Side-chain swaps in an antibody Fv against a bacterial cupin

The target is a bacterial cupin type-2 domain-containing protein, and the sequence used here may be just one domain of it. The site combines hydrophobic side chains on strands with several loops and the end of the chain.

Target sequence: MKINHSSHEANRTEMEASMFHVIPRSEQKQSPNRTILFEGGRYGAPISLFLMDAEPGQGPALHVHPYPETWIVHSGEAEFTVGEQTIKGEAGDIIVVDPETPHRFVNTGTTRLEMTCIHASDHVIQTWL

Starting Fv: VH: QVQLQQSGPRLVRPSQTLSLTCAISGDPNSINSYPWSWIRQSPSRGLEWLGRTLSFLFGKNEYAVSVKSRITVNPDTSRNQFTLQLNSVTPEDTALYYCARLGSGTSKHGENYWGQGTLVTVSS VL: QSALTQPASVSGSPGQSITISCTGTSSILYFSLSLTWYQQHPDKAPKVLLYYVSRRSSGVSSRFSGSKSGNTASLTISGLQAEDQADYHCSSVADSSEIVFGGGTKLTVL

Here is the predicted structure of the unmutated complex.
């Protein structure tokens, strides 16, 4: 599935909607801390994403998924907990977490942490620990 | 630095709703950064976790099965606080109620924080 | 009752080592990943001693140690001191994402 952007684009391509979808930023689901969630199930896509924008000291609590998760650090720095290990991550890093592995991260820097978290599932499944 | 201050009535009549508030200080905007829990303690059942907020990252609140039909935990980001509502209480809900941030389990800084406790009596 | 079982009480004399057990049922999927021990003195909130089975919380004496075998975790207190007299609770996360506490163990220092 391709993502097509803009309401103007959407009107021009309505007859091609079955080939791709555009989810304009204004329709994206956003949490109070500016995190964007995309669950691909509605669109037949086998992944889900979090687009993270975390302030210093912020991050999710420890949790697990029944599928692998991939982290892409775009800017800032973070401390990642994966199993019993702690890993420092910085811009440009890609980190893959195996299924059923406890994990979390926290922005340990002084600037915003921007990451993409890719879930190998069409919807988010997690158990908080 | 993080401090949890509880407030709410200490006596509630059977069939009414128990409502407690937990105010968080020492970390502005922290209500969205961590899961926040309500726990109660009684001599007969010991410590019981009741539920927690998961408003960070679009998580749904989680509730203990034993109270799931009667409980609501509400975050209030504008006041940096969260509340417990437990409907249709009975004398068996008499307990010492705590709010807490139960750490991540892997934090090496000991980030478990508890409120002072509120003894709530359910009695006619 | 609780999916985590602890003895109701244990006792020991100063200087001894004691062990408190916490046994989970099969419904505790993430037992070793989430097993936490709390110490609670009278009229005080619980305080974390150990998490992740054996990791000590900040400021906790090395006299406190943790281990597990199968679905049984153990808190060991060596060099028992009077101030160790307290209630001790274990907790873990069930497969329903519920946090579960054991029934608690009262430690008496003789």
């Amino acid at each position: 599935m391709k993502i097509n952007h803009s309401s103007h684009e959407a009107n021009r391509t309505e007859m091609e909607a079955s080939m791709f979808h555009v989810i304009p930023r204004s329709e994206q689901k956003q949490s109070p801390n500016r995190t964007i969630l995309f669950e691909g199930g509605r669109y037949g896509a086998p992944i889900s994403l979090f687009l993270m924008d975390a302030e210093p000291g912020q991050g999710p609590a420890l949790h697990v998924h029944p599928y692998p998760e991939t982290w892409i650090v775009h800017s800032g720095e973070a401390e990642f907990t994966v199993g019993e290990q702690t890993i420092k991550g910085e811009a440009g890093d890609i980190i893959v977490v195996d299924p059923e592995t406890p994990h979390r991260f926290v922005n340990t820097g002084t600037t915003r942490l921007e990451m993409t978290c890719i879930h190998a599932s069409d919807h988010v499944i997690q158990t908080w620990l | 630095q993080v401090q949890l201050q509880q407030s709410g009535p200490r006596l509630v009549r059977p069939s009414q709703t128990l409502s407690l508030t937990c105010a968080i200080s020492g970390d502005p905007n922290s209500i969205n950064s961590y899961p926040w829990s309500w726990i109660r303690q009684s001599p007969s059942r010991g410590l019981e976790w009741l539920g927690r907020t998961l408003s960070f990252l679009f998580g749904k609140n989680e509730y203990a099965v034993s109270v799931k039909s009667r409980i609501t935990v509400n975050p209030d980001t504008s006041r940096n606080q969260f509340t417990l509502q437990l409907n249709s209480v009975t004398p068996e809900d008499t307990a010492l109620y705590y709010c807490a941030r139960l750490g991540s389990g892997t934090s090496k800084h000991g980030e478990n924080y508890w409120g002072q406790g509120t003894l709530v009596t359910v009695s006619s | 009752q609780s999916a985590l079982t602890q003895p109701a009480s244990v006792s020991g004399s100063p200087g001894q080592s004691i062990t408190i057990s916490c046994t989970g049922t099969s419904s505790i999927l993430y037992f070793s990943l989430s097993l936490t021990w709390y110490q609670q003195h009278p009229d005080k909130a619980p305080k974390v001693l150990l998490y992740y089975v054996s990791r000590r919380s900040s400021g906790v004496s090395s006299r406190f140690s943790g281990s597990k075998s199968g679905n049984t975790a153990s808190l060991t207190i060596s060099g028992l001191q009077a101030e160790d007299q307290a209630d001790y609770h274990c907790s873990s996360v069930a497969d329903s994402s519920e946090i579960v506490f054991g029934g608690g163990t009262k430690l008496t220092v003789l």

Nothing here rests on binding measurements: every structure and every effect is a prediction. Antibody residues are marked heavy or light and numbered sequentially along each chain. Each mutant is built on the current lead, initially the starting Fv, which cannot be placed on the target with confidence.

1. Against the target, the light Leu33Gly mutant is predicted to perform worse than the current lead. The swap strips a hydrophobic side chain from CDR-L1 and may loosen the loop. Neither version has a reliable pose, so contacts cannot explain the result.

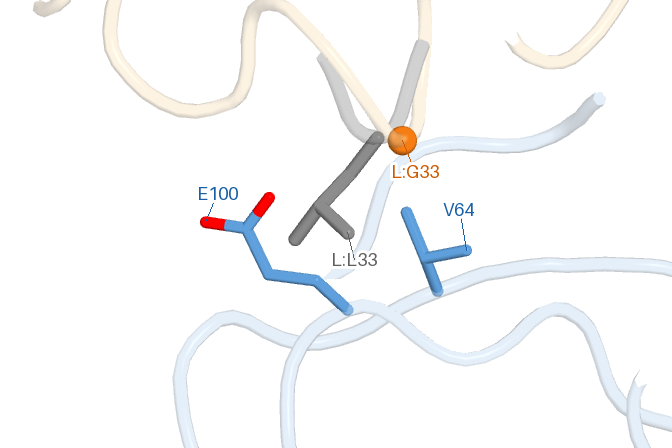
Light Leu33Gly near target Val64 and Glu100, with the old binder laid onto the new pose; the old side chain is gray, the new one orange and the target's residues blue. Here and below, any dashes link polar atoms that lie close in one sampled model; the description keeps to bonds found in a majority of the models.

2. Heavy Phe58Tyr leaves predicted affinity about where it was. The swap adds a hydroxyl to an aromatic ring in CDR-H2, but the binding geometry remains uncertain. The starting Fv stays the lead.

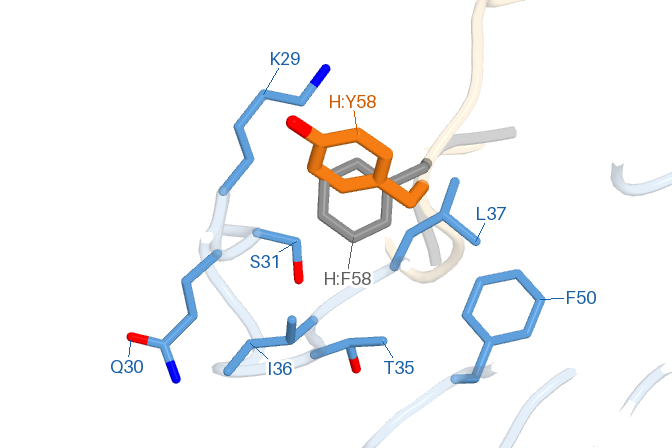
Heavy Phe58Tyr with target Lys29, Gln30, Ser31, Thr35, Ile36, Leu37 and Phe50.

3. The combined effect of light Tyr30Gln, Leu33Phe and Ser97Gln is predicted to be unfavorable for binding. CDR-L1 loses one ring and gains another, while CDR-L3 gains a long amide. With no trustworthy pose, no single swap can be blamed.

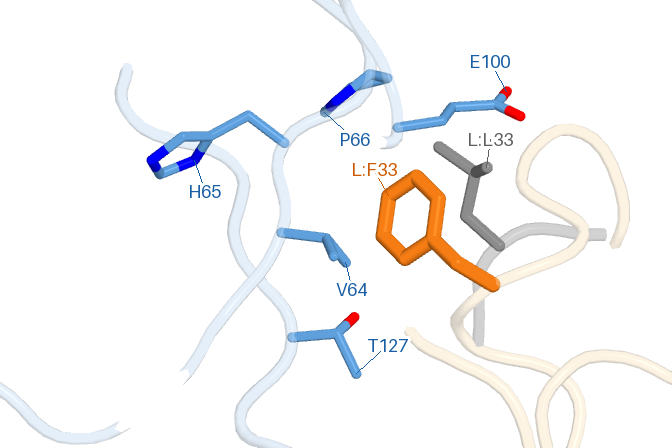
Light Leu33Phe near target Val64, His65, Pro66, Glu100 and Thr127, with the old binder laid onto the new pose.

4. The light Ser97Tyr mutant is predicted to perform worse than the current lead. A bulky ring may fit poorly at this point in CDR-L3, though the placement is too uncertain to say.

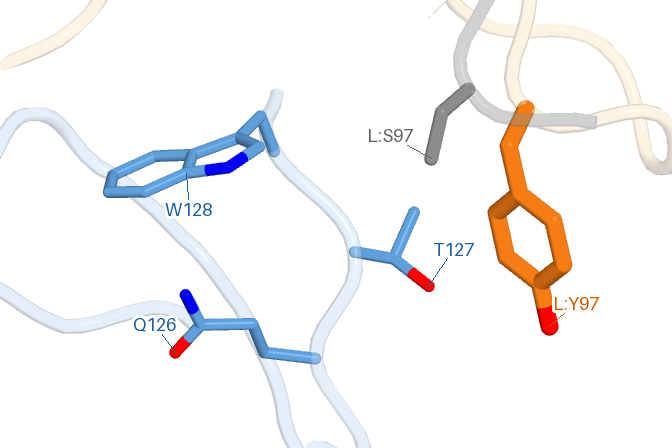
Light Ser97Tyr with target Gln126, Thr127 and Trp128.

5. Light Ser97Asn brings a predicted gain in affinity and is carried forward. The Fv now has a credible pose, in which light Asn97 hydrogen-bonds to the backbone of target Gln126. A short amide plausibly reaches farther than serine without the bulk of tyrosine. The longer glutamine appears only alongside other swaps, so its own effect is unknown.

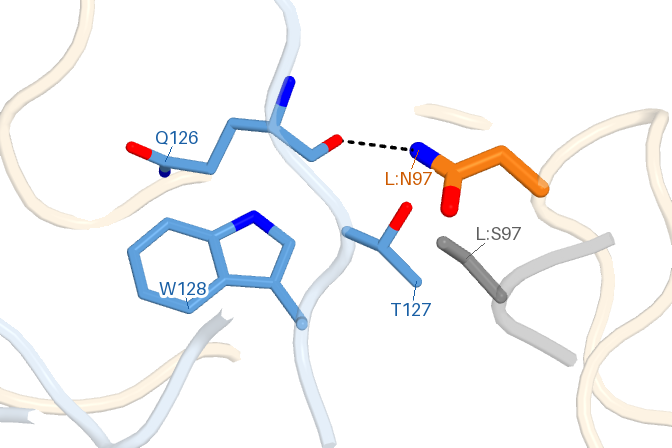
Light Ser97Asn with target Gln126, Thr127 and Trp128.

6. Together, heavy Leu57Phe and Phe58Pro are computed to favor binding, and both join the lead. In CDR-H2, heavy Leu57 rests against target Phe50 and Trp128. Phenylalanine keeps both and adds target Met52, Pro60, His63 and Gln126, suggesting that a broad ring fills this largely hydrophobic patch better. Next door, proline retains target Ser31, Thr35 and Leu37, gives up Lys29, Gln30 and Ile36, and picks up Phe50. It may also stiffen the loop, but this mutant cannot separate the two swaps.

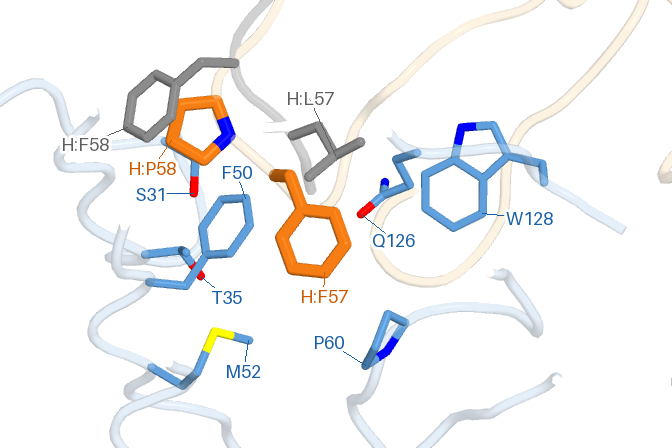
Heavy Leu57Phe and Phe58Pro with target Ser31, Thr35, Phe50, Met52, Pro60, Gln126 and Trp128.

7. The mutant carrying heavy Arg52Met, Phe57Leu and Ser104Phe is predicted to perform worse than the current lead. Methionine lies against target Trp128 as arginine does. In CDR-H3, heavy Phe104 keeps the backbone hydrogen bond to target Leu129 and adds packing there. Heavy Leu57, however, reaches only target Phe50 and Trp128, a plausible but unisolated cause. Elsewhere, heavy Ser55 gains a hydrogen bond to target Asn33, and heavy Tyr34 loses target Ala61.

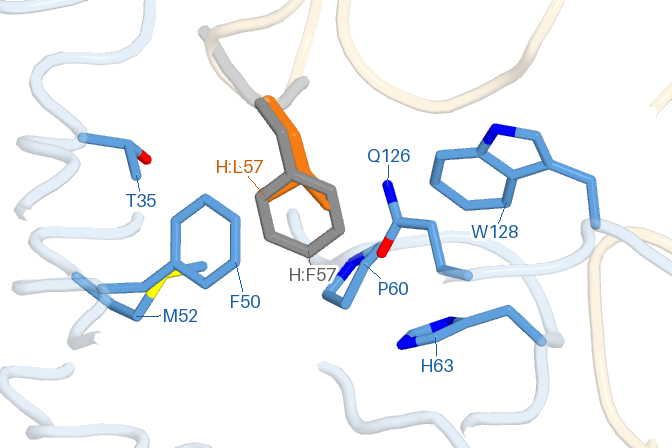
Heavy Phe57Leu with target Thr35, Phe50, Met52, Pro60, His63, Gln126 and Trp128.

8. Heavy Gly59Thr and Ser104Pro with light Tyr52Gln give a predicted affinity gain, and all three are kept. Heavy Pro104 trades serine's backbone hydrogen bond with target Leu129 for nonpolar contact with target Leu62 and Leu129. Beside it, heavy Gly105 gains a backbone hydrogen bond with target Leu62, and heavy Thr106 meets target Arg104. In CDR-L2, tyrosine's contact with target Pro102 gives way to a glutamine that only grazes target Leu62. Heavy position 59 makes no lasting contact either way. Proline may shape CDR-H3 to suit the target, but the credit belongs to the set.

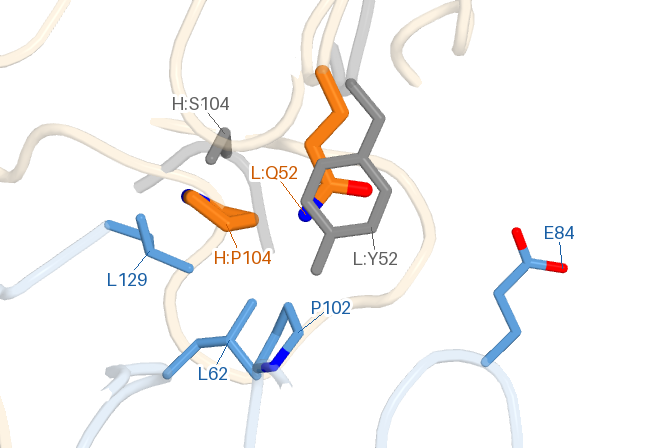
Heavy Ser104Pro and light Tyr52Gln with target Leu62, Glu84, Pro102 and Leu129.

9. The modelled effect of heavy Phe56Thr and Gly105Asp with light Tyr30Phe is unfavorable for binding. Heavy Phe56 lies against target Asn33, Met52, Gln58, Gly59 and Pro60, with backbone hydrogen bonds to Ser31 and Thr35; threonine merely contacts Ser31. Heavy Asp105 forms a salt bridge with target Arg104 but loses the backbone bond to Leu62. Without its hydroxyl, light residue 30 loses target Glu100. The whole pose shifts, bringing new CDR-H1 contacts while heavy Phe57 loses several partners, so the cost is hard to assign.

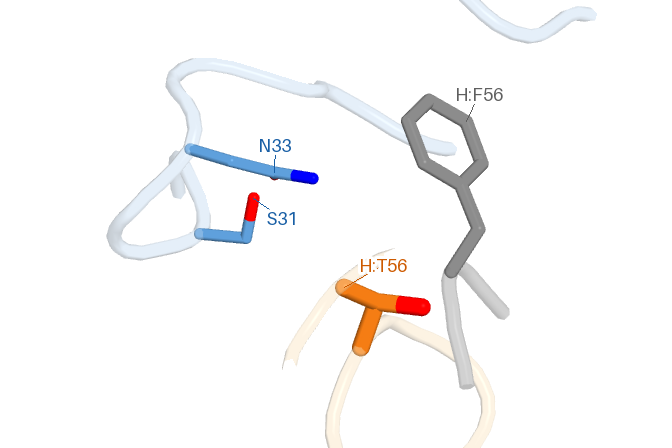
Heavy Phe56Thr near target Ser31 and Asn33, with the old binder laid onto the new pose.

10. The heavy Asn32Leu mutant is predicted to outperform the current lead and replaces it. This CDR-H1 asparagine only brushes target Pro32, and leucine skims target Pro32, Asn33 and Gln58. A nonpolar side chain may suit the nearby proline ring, but such faint contacts do not really explain the gain.

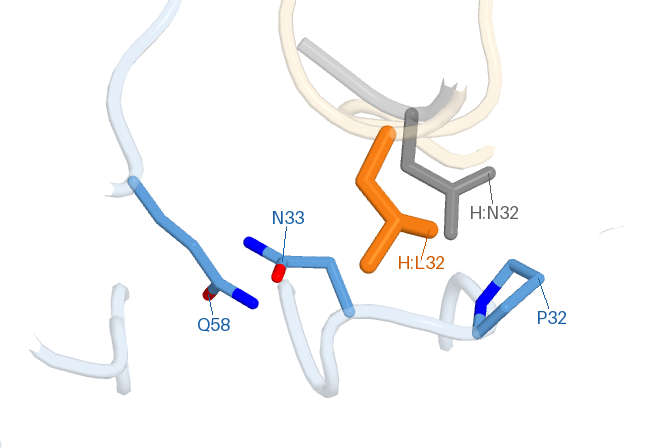
Heavy Asn32Leu with target Pro32, Asn33 and Gln58.

11. Heavy Phe57Leu on its own brings a predicted loss of affinity. Leucine holds target Phe50 and Trp128 but lets go of Met52, Pro60 and Gln126, while heavy Phe56 loses target Phe105. This isolates a position that changes in company in mutants 6 and 7, and supports the idea that the ring's wider reach matters.

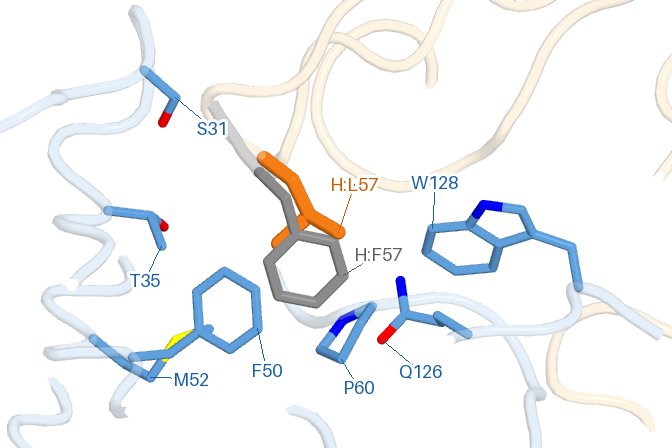
Heavy Phe57Leu with target Ser31, Thr35, Phe50, Met52, Pro60, Gln126 and Trp128.

12. Heavy Ser55Arg is predicted to be strongly unfavorable for binding. The small CDR-H2 serine sits against target Pro32, whereas arginine makes only glancing contact with target Ser31, Pro32 and Asn33. A long, charged side chain probably fits badly beside this loop. A new backbone hydrogen bond between heavy Gly105 and target Arg104 does not compensate.

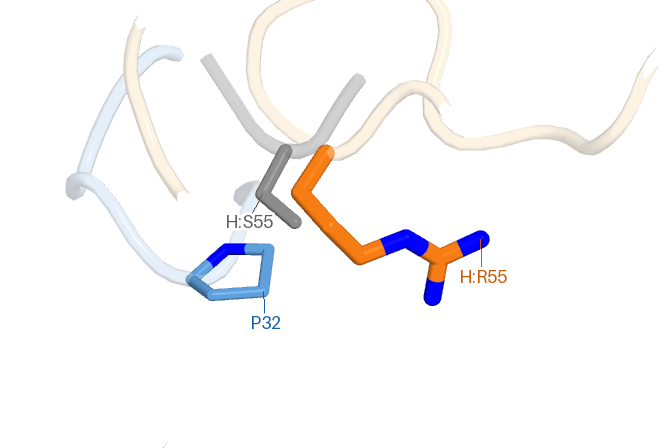
Heavy Ser55Arg with target Pro32.

13. The heavy Asn29Tyr mutant is predicted to perform far worse than the current lead. This CDR-H1 position exchanges contact with target Gln58 for Gly57. Heavy Phe56 also loses its hydrogen bond to target Ser31 and its contact with Phe105, and heavy Pro58 loses target Lys29. Although heavy Leu32 and Phe57 gain some packing, the larger ring seems to disturb how CDR-H2 sits.

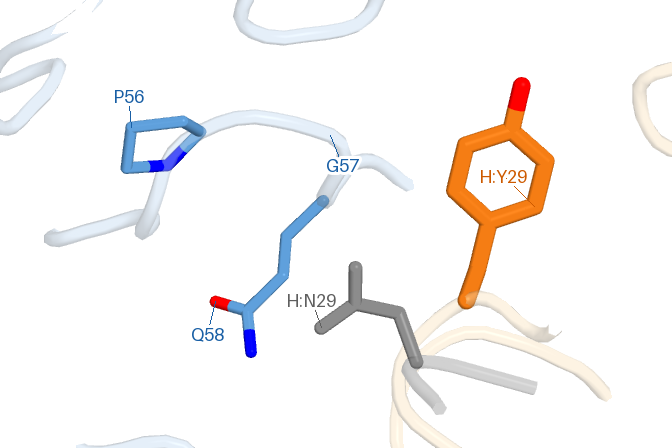
Heavy Asn29Tyr with target Pro56, Gly57 and Gln58.

14. Heavy Ser33Thr lowers predicted affinity. This CDR-H1 serine hydrogen-bonds to the backbone of target Gly59 and pairs its own backbone with target Ala61. Threonine loses both bonds and hardly touches the target stretch from Gln58 to Ala61. It still has a hydroxyl, so its extra methyl probably prevents the close approach those bonds need.

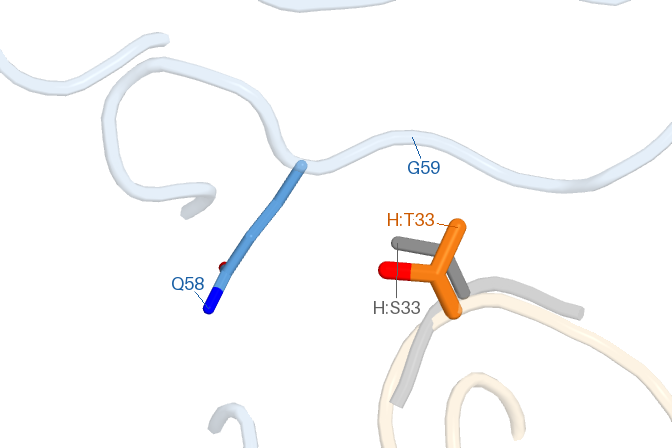
Heavy Ser33Thr with target Gln58 and Gly59.

15. The computed effect of heavy Phe57Arg and Pro58Leu with light Leu33Ser is strongly unfavorable for binding. Arginine finds no stable partner in place of the ring's hydrophobic patch. Heavy residue 58 leaves target Leu37, Phe50 and the nearby loop, and just grazes Thr86. Light residue 33 exchanges target Pro102 and Leu129 for Val124. The pose shifts, and heavy Phe56 loses its backbone hydrogen bonds. Putting a charge into a nonpolar patch is a likely cause, though all three swaps may contribute.

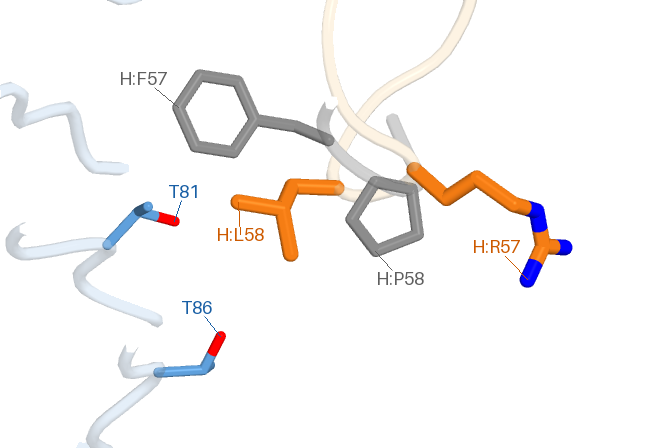
Heavy Phe57Arg and Pro58Leu with target Thr81 and Thr86, with the old binder laid onto the new pose.

16. The light Arg55Lys mutant is predicted to perform on par with the current lead, which stays unchanged. Either side chain forms a salt bridge from CDR-L2 to target Glu84, suggesting that the two positive groups are interchangeable here. Heavy Asn29 loses contact with target Gln58 at no evident cost.

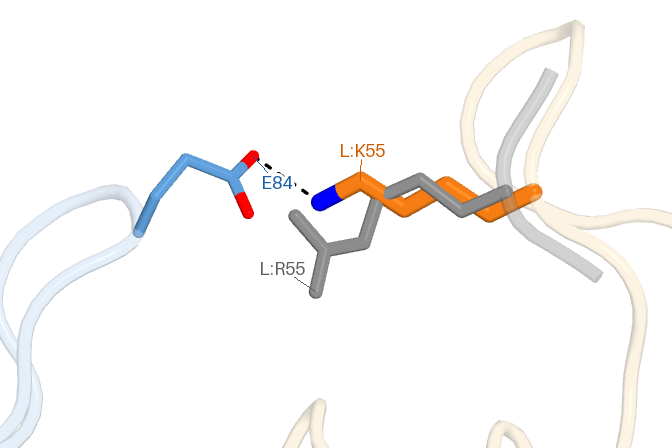
Light Arg55Lys with target Glu84.

The best design overall is mutant 10, which has a confidently modelled interface and is predicted to bind far better than the start. It carries heavy Asn32Leu, Leu57Phe, Phe58Pro, Gly59Thr and Ser104Pro, plus light Tyr52Gln and Ser97Asn.

Final Fv: VH: QVQLQQSGPRLVRPSQTLSLTCAISGDPNSILSYPWSWIRQSPSRGLEWLGRTLSFFPTKNEYAVSVKSRITVNPDTSRNQFTLQLNSVTPEDTALYYCARLGPGTSKHGENYWGQGTLVTVSS VL: QSALTQPASVSGSPGQSITISCTGTSSILYFSLSLTWYQQHPDKAPKVLLYQVSRRSSGVSSRFSGSKSGNTASLTISGLQAEDQADYHCSSVADSNEIVFGGGTKLTVL

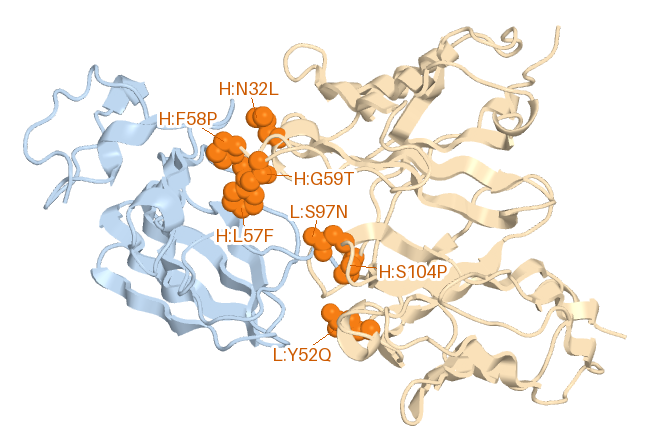
The whole final complex, with the target pale blue, the binder pale orange and side chains that differ from the start as orange spheres.

The predictions favor a hydrophobic core in CDR-H2, with heavy Phe56, Phe57 and Pro58 covering target Leu37, Phe50, Met52, Pro60 and Trp128. The evidence is clearest at heavy 57, where an aromatic ring beats leucine. Around that core, they favor compact polar residues that bond to the target's backbone: serine at heavy 33 and asparagine at light 97. In the best model, heavy Pro104 and Gly105 meet target Leu129 and Leu62, light Tyr30 and Leu33 add packing, and light 55 pairs with target Glu84, a job that arginine or lysine can do.

They argue against bulky replacements at heavy 29, heavy 55 and light 97, branching at heavy 33, and glycine at light 33. With less certainty, since those swaps come in groups, they also argue against polar or charged residues in place of the two CDR-H2 rings.